Biochemist: This site on AlpA, a phage transcriptional regulator from Pseudomonadota, mixes greasy side chains, charged ones and exposed backbone. A binder has to cover the grease without stranding the polar groups. How does our nanobody approach that?

The target sequence is MQVISTISPAQPTHQAERPALPETGFVRQKLLLRFIPFSKSTLWRRVNAGGFPAPIRLSRGITVWRAEDVRRWIAEQN

The starting nanobody is QVQLQESGGGLVQAGGSLRLSCAASGGTISEMPMGWFRQAPGKEREFVAASSGLRGSTYYADSVRGRFTISRDNAKNTVYLEMNSLKPEDTAVYYCAADIRGGFLSVLESDYQFWGQGTQVTVSS

The two are predicted to dock like this:
Amino acid sequence: MQVISTISPAQPTHQAERPALPETGFVRQKLLLRFIPFSKSTLWRRVNAGGFPAPIRLSRGITVWRAEDVRRWIAEQN
Amino acid sequence: QVQLQESGGGLVQAGGSLRLSCAASGGTISEMPMGWFRQAPGKEREFVAASSGLRGSTYYADSVRGRFTISRDNAKNTVYLEMNSLKPEDTAVYYCAADIRGGFLSVLESDYQFWGQGTQVTVSS
Repeated sequence: MQVISTISPAQPTHQAERPALPETGFVRQKLLLRFIPFSKSTLWRRVNAGGFPAPIRLSRGITVWRAEDVRRWIAEQN
Repeated sequence: QVQLQESGGGLVQAGGSLRLSCAASGGTISEMPMGWFRQAPGKEREFVAASSGLRGSTYYADSVRGRFTISRDNAKNTVYLEMNSLKPEDTAVYYCAADIRGGFLSVLESDYQFWGQGTQVTVSS
């Protein structure tokens, strides 16, 4: 007996199942800290000392990191 | 205080190249975020490019990404803007700016405390 439930592919959805660090574009501090093992205070200490990529202020109240810079920094930590 | 002086502007044909220099005196800029801005006739000043001092991170306005390169020579206390594939739309007075508070690249001119007087770039068809 053939089960008639279709296993046809679901239509693509636009809902992300979970955030990921994009290959390009920008991330804010909250998302960044999910990928980097820093407290907020450690993040800023490293930024100010040149040990982490500098963020970019795109407008008042919007400060972001380039995903490419973060990925490059991660790759350098071997 | 830090004083900035741009140079290297001039008249150039479309498709040509030009390198602007921003020499600093009265303070060392090697650790400061530095920016280039431009103002075309009748328009507001707009962001072009920025460089952090400590790691050399860069950021570019969409209109110039891929054509312009910001760089530094810390021994000369100088920041450059190399402009390639110039278009008539790039015609403007170009300003160099420094952020002594540090820590950020910024597209906002209000985040920069020291400014040069500007150098004219004119791109003819």

Structural biologist: All the structures and binding effects here are computed, with no experimental measurement behind them. Numbering runs sequentially along each chain, not by an antibody scheme.

In CDR3, Leu105 and Val107 pair their backbone with the target's at Pro55 and Arg57, while Asp111 forms a salt bridge with that arginine. In CDR2, Arg55 lies along the target's loop from Gly50 to Pro53, and Tyr59 rests on target Phe26, Ile56 and Leu58. Each mutant is built on, and compared with, the best design so far, the incumbent.

Biochemist: What happens with L54V and D111V?

Structural biologist: The mutant is predicted to bind far worse. Binder Leu54 touched target Gly50 and Asp111 paired with target Arg57, but now no reliable complex emerges. Losing the salt bridge is a plausible cause, though the substitutions aren't separated.

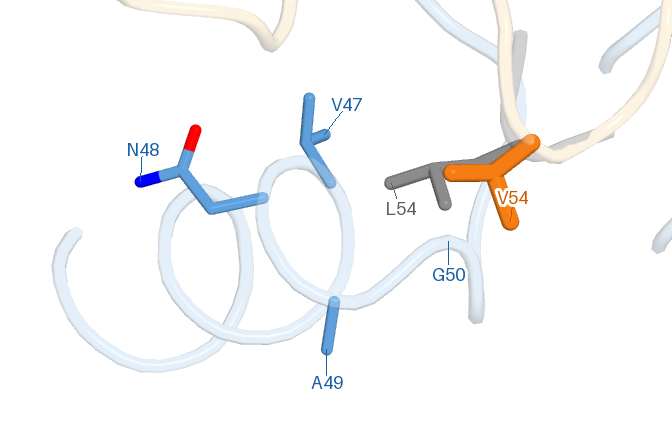
L54V near target Val47 to Gly50, with the old side chain gray, the new one orange and the target blue. In every panel, a dashed line is a polar contact in that particular model; the description keeps to bonds found in a majority of the models.

Biochemist: And L54V with R55F?

Structural biologist: That pair is predicted to be harmful. Val54 still reaches target Gly50. Phe55 keeps target Phe52 and Pro53 and adds Trp73, but gives up the arginine's Gly50 contact and salt bridge to Glu76. Binder Ser57 gains a hydrogen bond to target Asp69, apparently too little compensation.

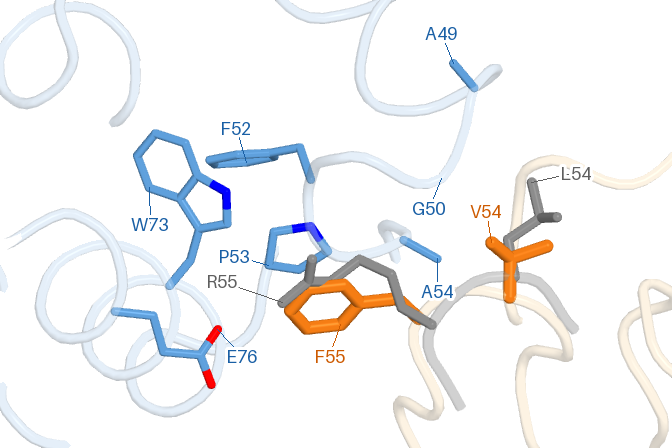
R55F and L54V beside target Gly50, Phe52, Pro53, Trp73 and Glu76.

Biochemist: How about R55Q and L108Q?

Structural biologist: Predicted binding is worse. Gln55 hydrogen-bonds to the backbone of target Val47 but abandons Gly50, Phe52 and Glu76. Leu108 spanned target Arg57, Ser59 and Arg60, whereas Gln108 keeps only Ser59. The lost coverage may outweigh the new polar contacts.

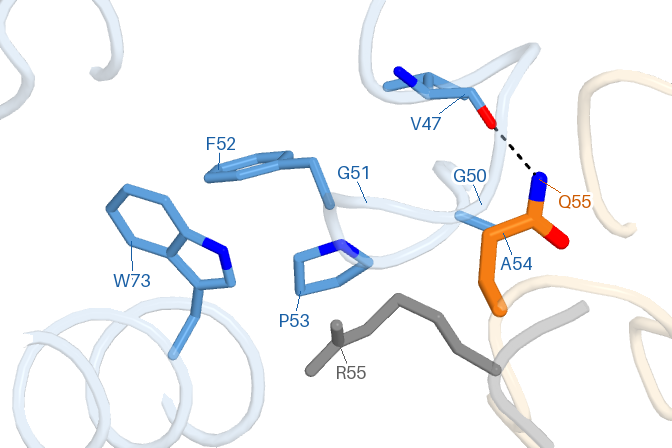
R55Q among target Val47, Gly50, Phe52, Pro53 and Ala54.

Biochemist: What about S52T and S57E in CDR2?

Structural biologist: This mutant is predicted to bind better and becomes the incumbent. Thr52 only grazes target Ala54, as serine did. Where Ser57 made glancing contact, Glu57 lies against target Pro53 and Ala54 and hydrogen-bonds to the latter's backbone. That reach may explain the gain, although Thr52 could contribute. It comes despite the like charge of target Asp69 nearby and the loss of binder Arg55's salt bridge.

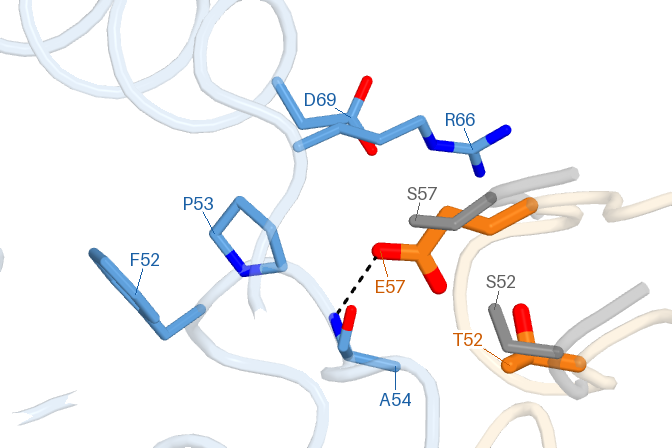
S57E and S52T near target Pro53, Ala54 and Asp69.

Biochemist: What does G102A do?

Structural biologist: It is predicted to be harmless, with no real gain, so the incumbent stays. Glycine and alanine both merely brush target Asn48, leaving the methyl little to do.

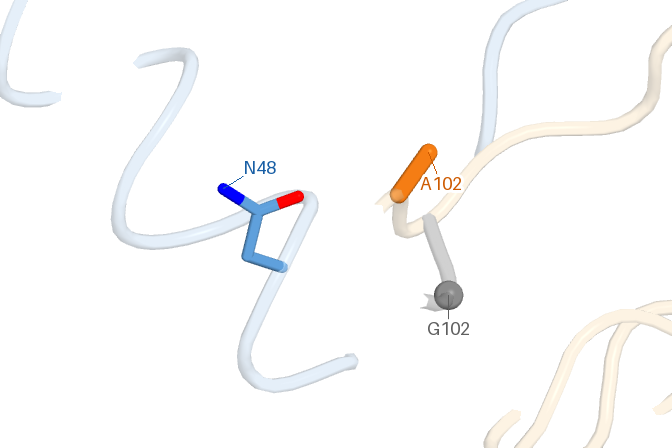
G102A beside target Asn48.

Biochemist: And L54F with G103D?

Structural biologist: Together they are predicted to be harmful. Phe54 adds target Ala49 to its Gly50 contact, but binder Asp111 lies less closely against target Arg57. Asp103, like glycine, only skims target Val47, Asn48, Ala54 and Pro55. A carboxylate without a positive partner may be costly there.

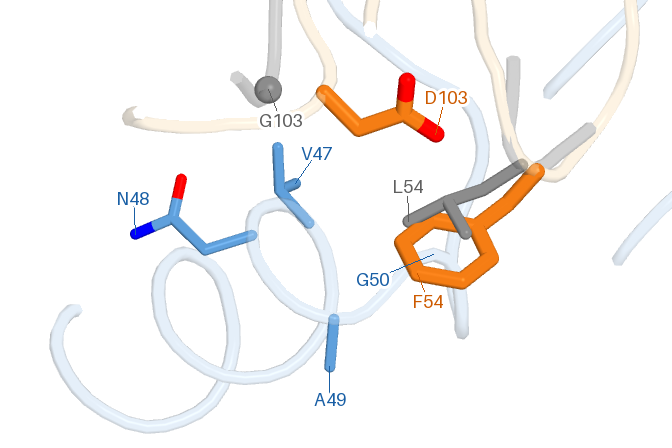
L54F and G103D near target Val47, Asn48, Ala49 and Gly50.

Biochemist: What comes of T58V and Y59D?

Structural biologist: Much worse binding is predicted, and the complex can't be placed with confidence. Binder Thr58 hydrogen-bonded to target Arg66 through its backbone, which valine could in principle also do. I suspect Asp59 more, since it offers a charge to the greasy target Ile56 and Leu58 that tyrosine covered.

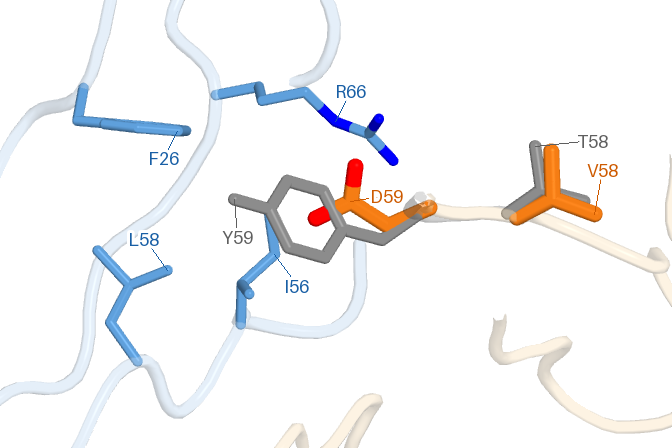
Y59D and T58V laid onto the earlier design's pose, with target Phe26, Ile56, Leu58 and Arg66.

Biochemist: How do E57K and F104H fare?

Structural biologist: They are predicted to be very harmful. Lys57 makes a salt bridge with target Asp69, but approaches the positive Arg72 and loses glutamate's hold on Pro53 and Ala54. His104 retains only target Pro55, where phenylalanine also met Trp44, Arg57 and Thr63. Binder Leu54 and Arg55 shed contacts too, so matching one charge seems a poor trade.

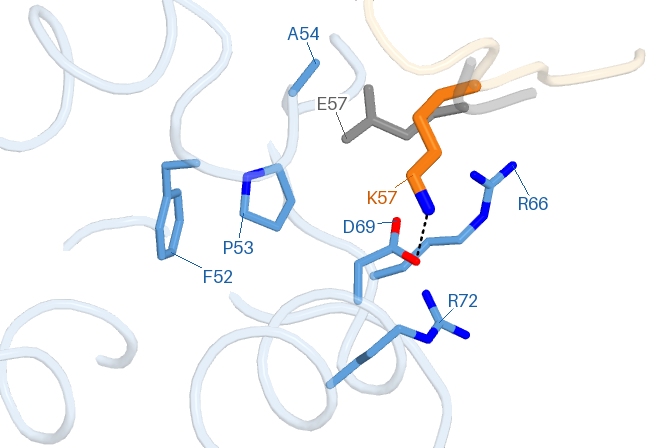
E57K with target Pro53, Ala54, Asp69 and Arg72.

Biochemist: And E57Y with L105Q?

Structural biologist: This mutant is predicted to bind far worse. Tyr57 touches target Pro53 and Asp69 but loses the hydrogen bond to Ala54. Gln105 supplies one instead, keeping the backbone pairing and the contact with target Ile56. Binder Arg55, however, leaves target Phe52 and Pro53, which suggests a displaced CDR2.

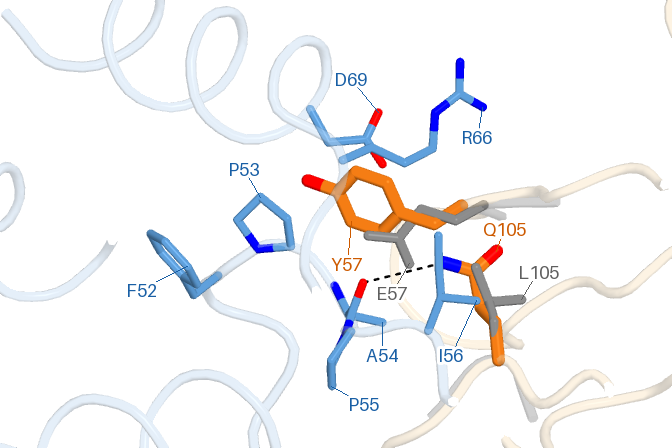
L105Q and E57Y near target Pro53, Ala54, Ile56 and Asp69.

Biochemist: What about S106G alone?

Structural biologist: It is predicted to be severely harmful. Binder Ser106 hardly touched target Arg57 and glycine makes no lasting contact, so contacts don't explain the size. Perhaps glycine's flexibility loosens the segment between the backbone-pairing residues Leu105 and Val107.

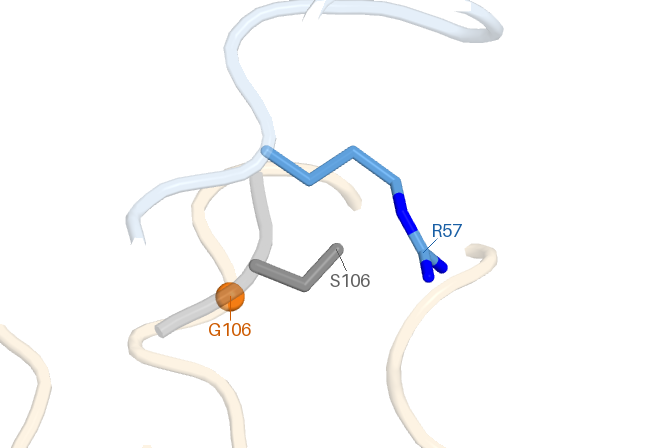
S106G beside target Arg57.

Biochemist: And Y59I with L105M?

Structural biologist: Predicted binding is much worse. Ile59 keeps target Ile56 but misses Leu58, and binder Glu57 loses its close fit against target Ala54. Met105 reproduces leucine's contacts. Being hydrophobic may not be enough at binder position 59, though methionine could share the blame.

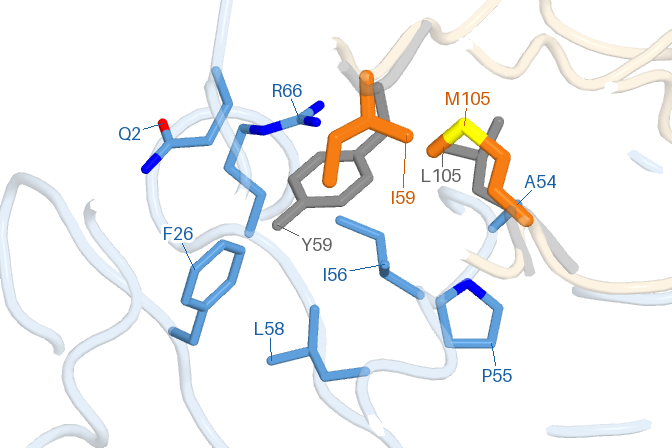
L105M and Y59I near target Phe26, Pro55, Ile56 and Leu58.

Biochemist: What happens with Y59D and G103L?

Structural biologist: The pair is predicted to be very harmful, and no trustworthy binding mode appears. Aspartate again replaces the ring that covered target Ile56 and Leu58. Leucine might also crowd target Val47 and Asn48, but its own effect is unknown.

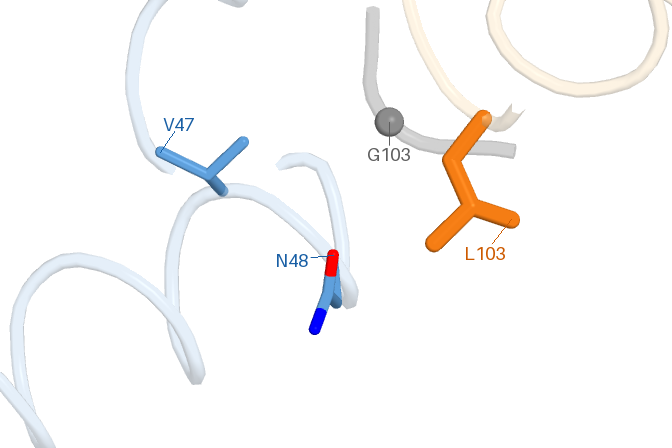
G103L near target Val47 and Asn48.

Biochemist: How about G103A and V107L?

Structural biologist: These are predicted to be helpful, and both enter the incumbent. Ala103 settles against target Val47, which glycine only skimmed. Leu107 preserves valine's backbone bonding to target Arg57 and its contact with Leu58, although binder Tyr59 loses that leucine. Either modest addition of nonpolar surface could be responsible.

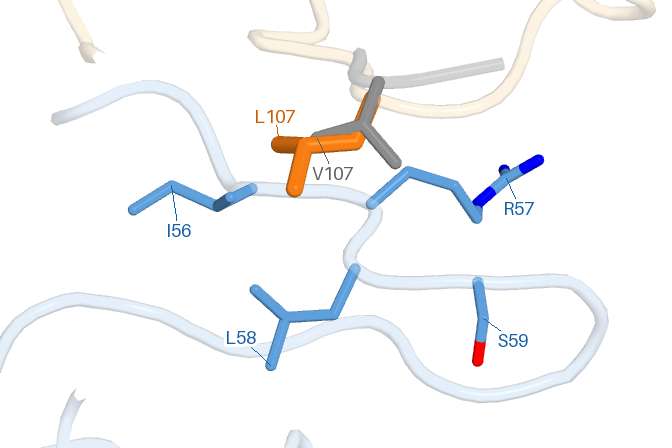
V107L along target Ile56, Arg57, Leu58 and Ser59.

Biochemist: And E57D with Y59N?

Structural biologist: That mutant is predicted to bind worse. Asp57 keeps the hydrogen bond to target Ala54 but falls short of Pro53. Asn59 retains target Ile56 and hydrogen-bonds to Arg66, yet loses Phe26. Binder Arg55 and Thr58 also lose their hydrogen bonds to target Gly50 and Arg66. The shorter side chains seem to fit less well.

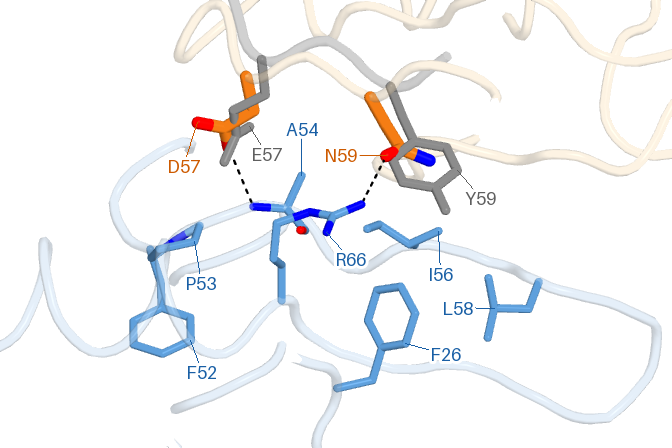
E57D and Y59N near target Phe26, Pro53, Ala54, Ile56 and Arg66.

Biochemist: What of Y59L and L105I?

Structural biologist: Far worse binding is predicted. Leu59 holds target Ile56 but not Phe26. Ile105 keeps the backbone pairing yet loses Ile56, perhaps because its branch sits closer to the main chain. Both thin the cover over this hydrophobic patch.

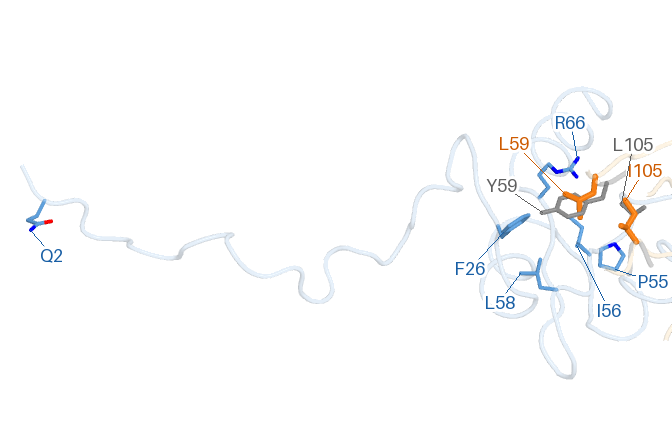
L105I and Y59L near target Phe26, Pro55 and Ile56.

Biochemist: And R55W with F104Y?

Structural biologist: The combination is predicted to be strongly harmful. Trp55 spreads over target Gly50 to Pro53 but lacks arginine's hydrogen bond to the Gly50 backbone. Tyr104 keeps phenylalanine's partners, target Trp44, Pro55 and Arg57, while binder Ala103 slips off target Val47. The extra bulk may disturb the fit.

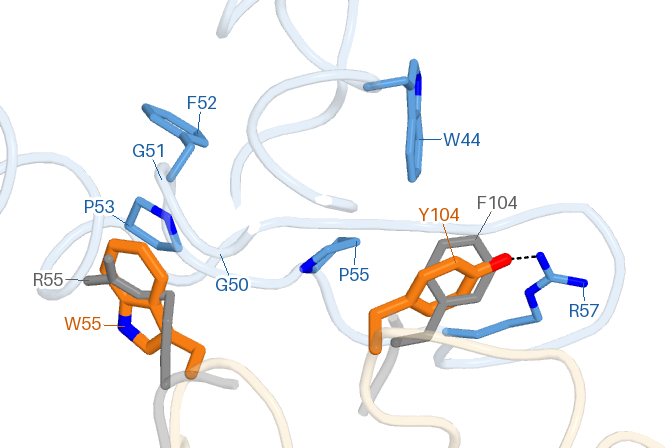
R55W and F104Y with target Trp44, Gly50, Phe52, Pro55 and Arg57.

Biochemist: What does F104I do?

Structural biologist: It is predicted to bind better, making a new incumbent. Ile104 meets the same target Trp44, Pro55 and Arg57, and binder Tyr59 regains target Leu58. No ring is needed here, and a compact nonpolar side chain may let the interface seat more snugly.

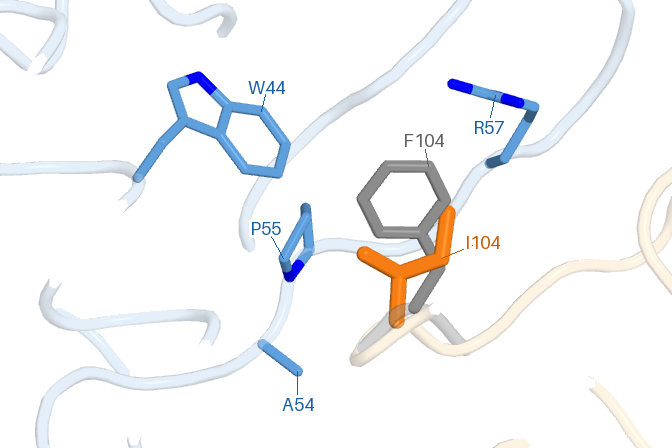
F104I among target Trp44, Ala54, Pro55 and Arg57.

Biochemist: And L108V?

Structural biologist: That is predicted to be harmless but no better, so leucine stays. Valine keeps target Arg57 and Ser59 and loses Arg60, suggesting that this outer contact matters little.

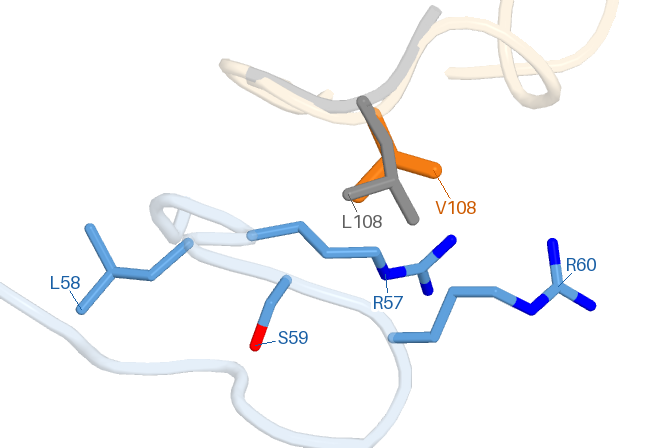
L108V beside target Arg57, Ser59 and Arg60.

Biochemist: How do L105F and S110A fare?

Structural biologist: They are predicted to bind much worse. Phe105 keeps the backbone pairing and target Ile56, and neither residue at binder position 110 holds the target. Elsewhere, binder Tyr59 trades target Leu58 for Arg66, and Leu108 loses target Arg60. The ring may push its neighbors aside, though an indirect effect of Ala110 remains possible.

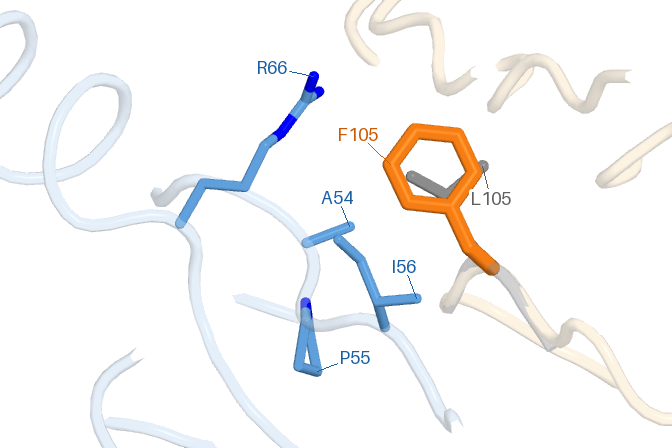
L105F near target Ala54, Pro55, Ile56 and Arg66.

Biochemist: Which design comes out best overall?

Structural biologist: The one carrying S52T, S57E, G103A, F104I and V107L. It is predicted to bind far better than the start, with a confidently modelled interface.

Its sequence is QVQLQESGGGLVQAGGSLRLSCAASGGTISEMPMGWFRQAPGKEREFVAASTGLRGETYYADSVRGRFTISRDNAKNTVYLEMNSLKPEDTAVYYCAADIRGAILSLLESDYQFWGQGTQVTVSS

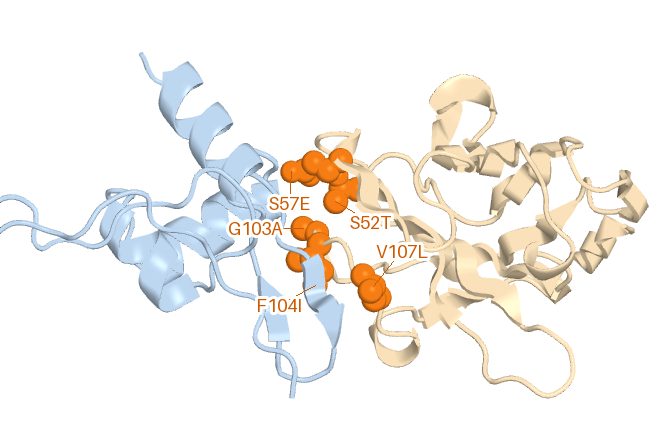
The final complex, with the target pale blue, the binder pale orange and the side chains changed from the start as orange spheres.

Biochemist: So what does this target want from a binder?

Structural biologist: The predictions favor a CDR3 that pairs its backbone with target Pro55 and Arg57, using leucines at binder positions 105 and 107 to cover target Ile56 and Leu58. Around that core, they favor a small Ala103 against target Val47, an aliphatic Ile104 by target Trp44, and Asp111 opposite target Arg57. Binder position 108 accepts leucine or valine.

In CDR2, they favor Tyr59 over the target's hydrophobic patch, with Arg55 and Glu57 long enough to lie on the target's loop and hydrogen-bond to its backbone at Gly50 and Ala54.

They argue against glycine at binder position 106 and, less firmly because those substitutions came in pairs, against replacing Arg55, Tyr59 or Leu105, or giving up close packing for a new salt bridge.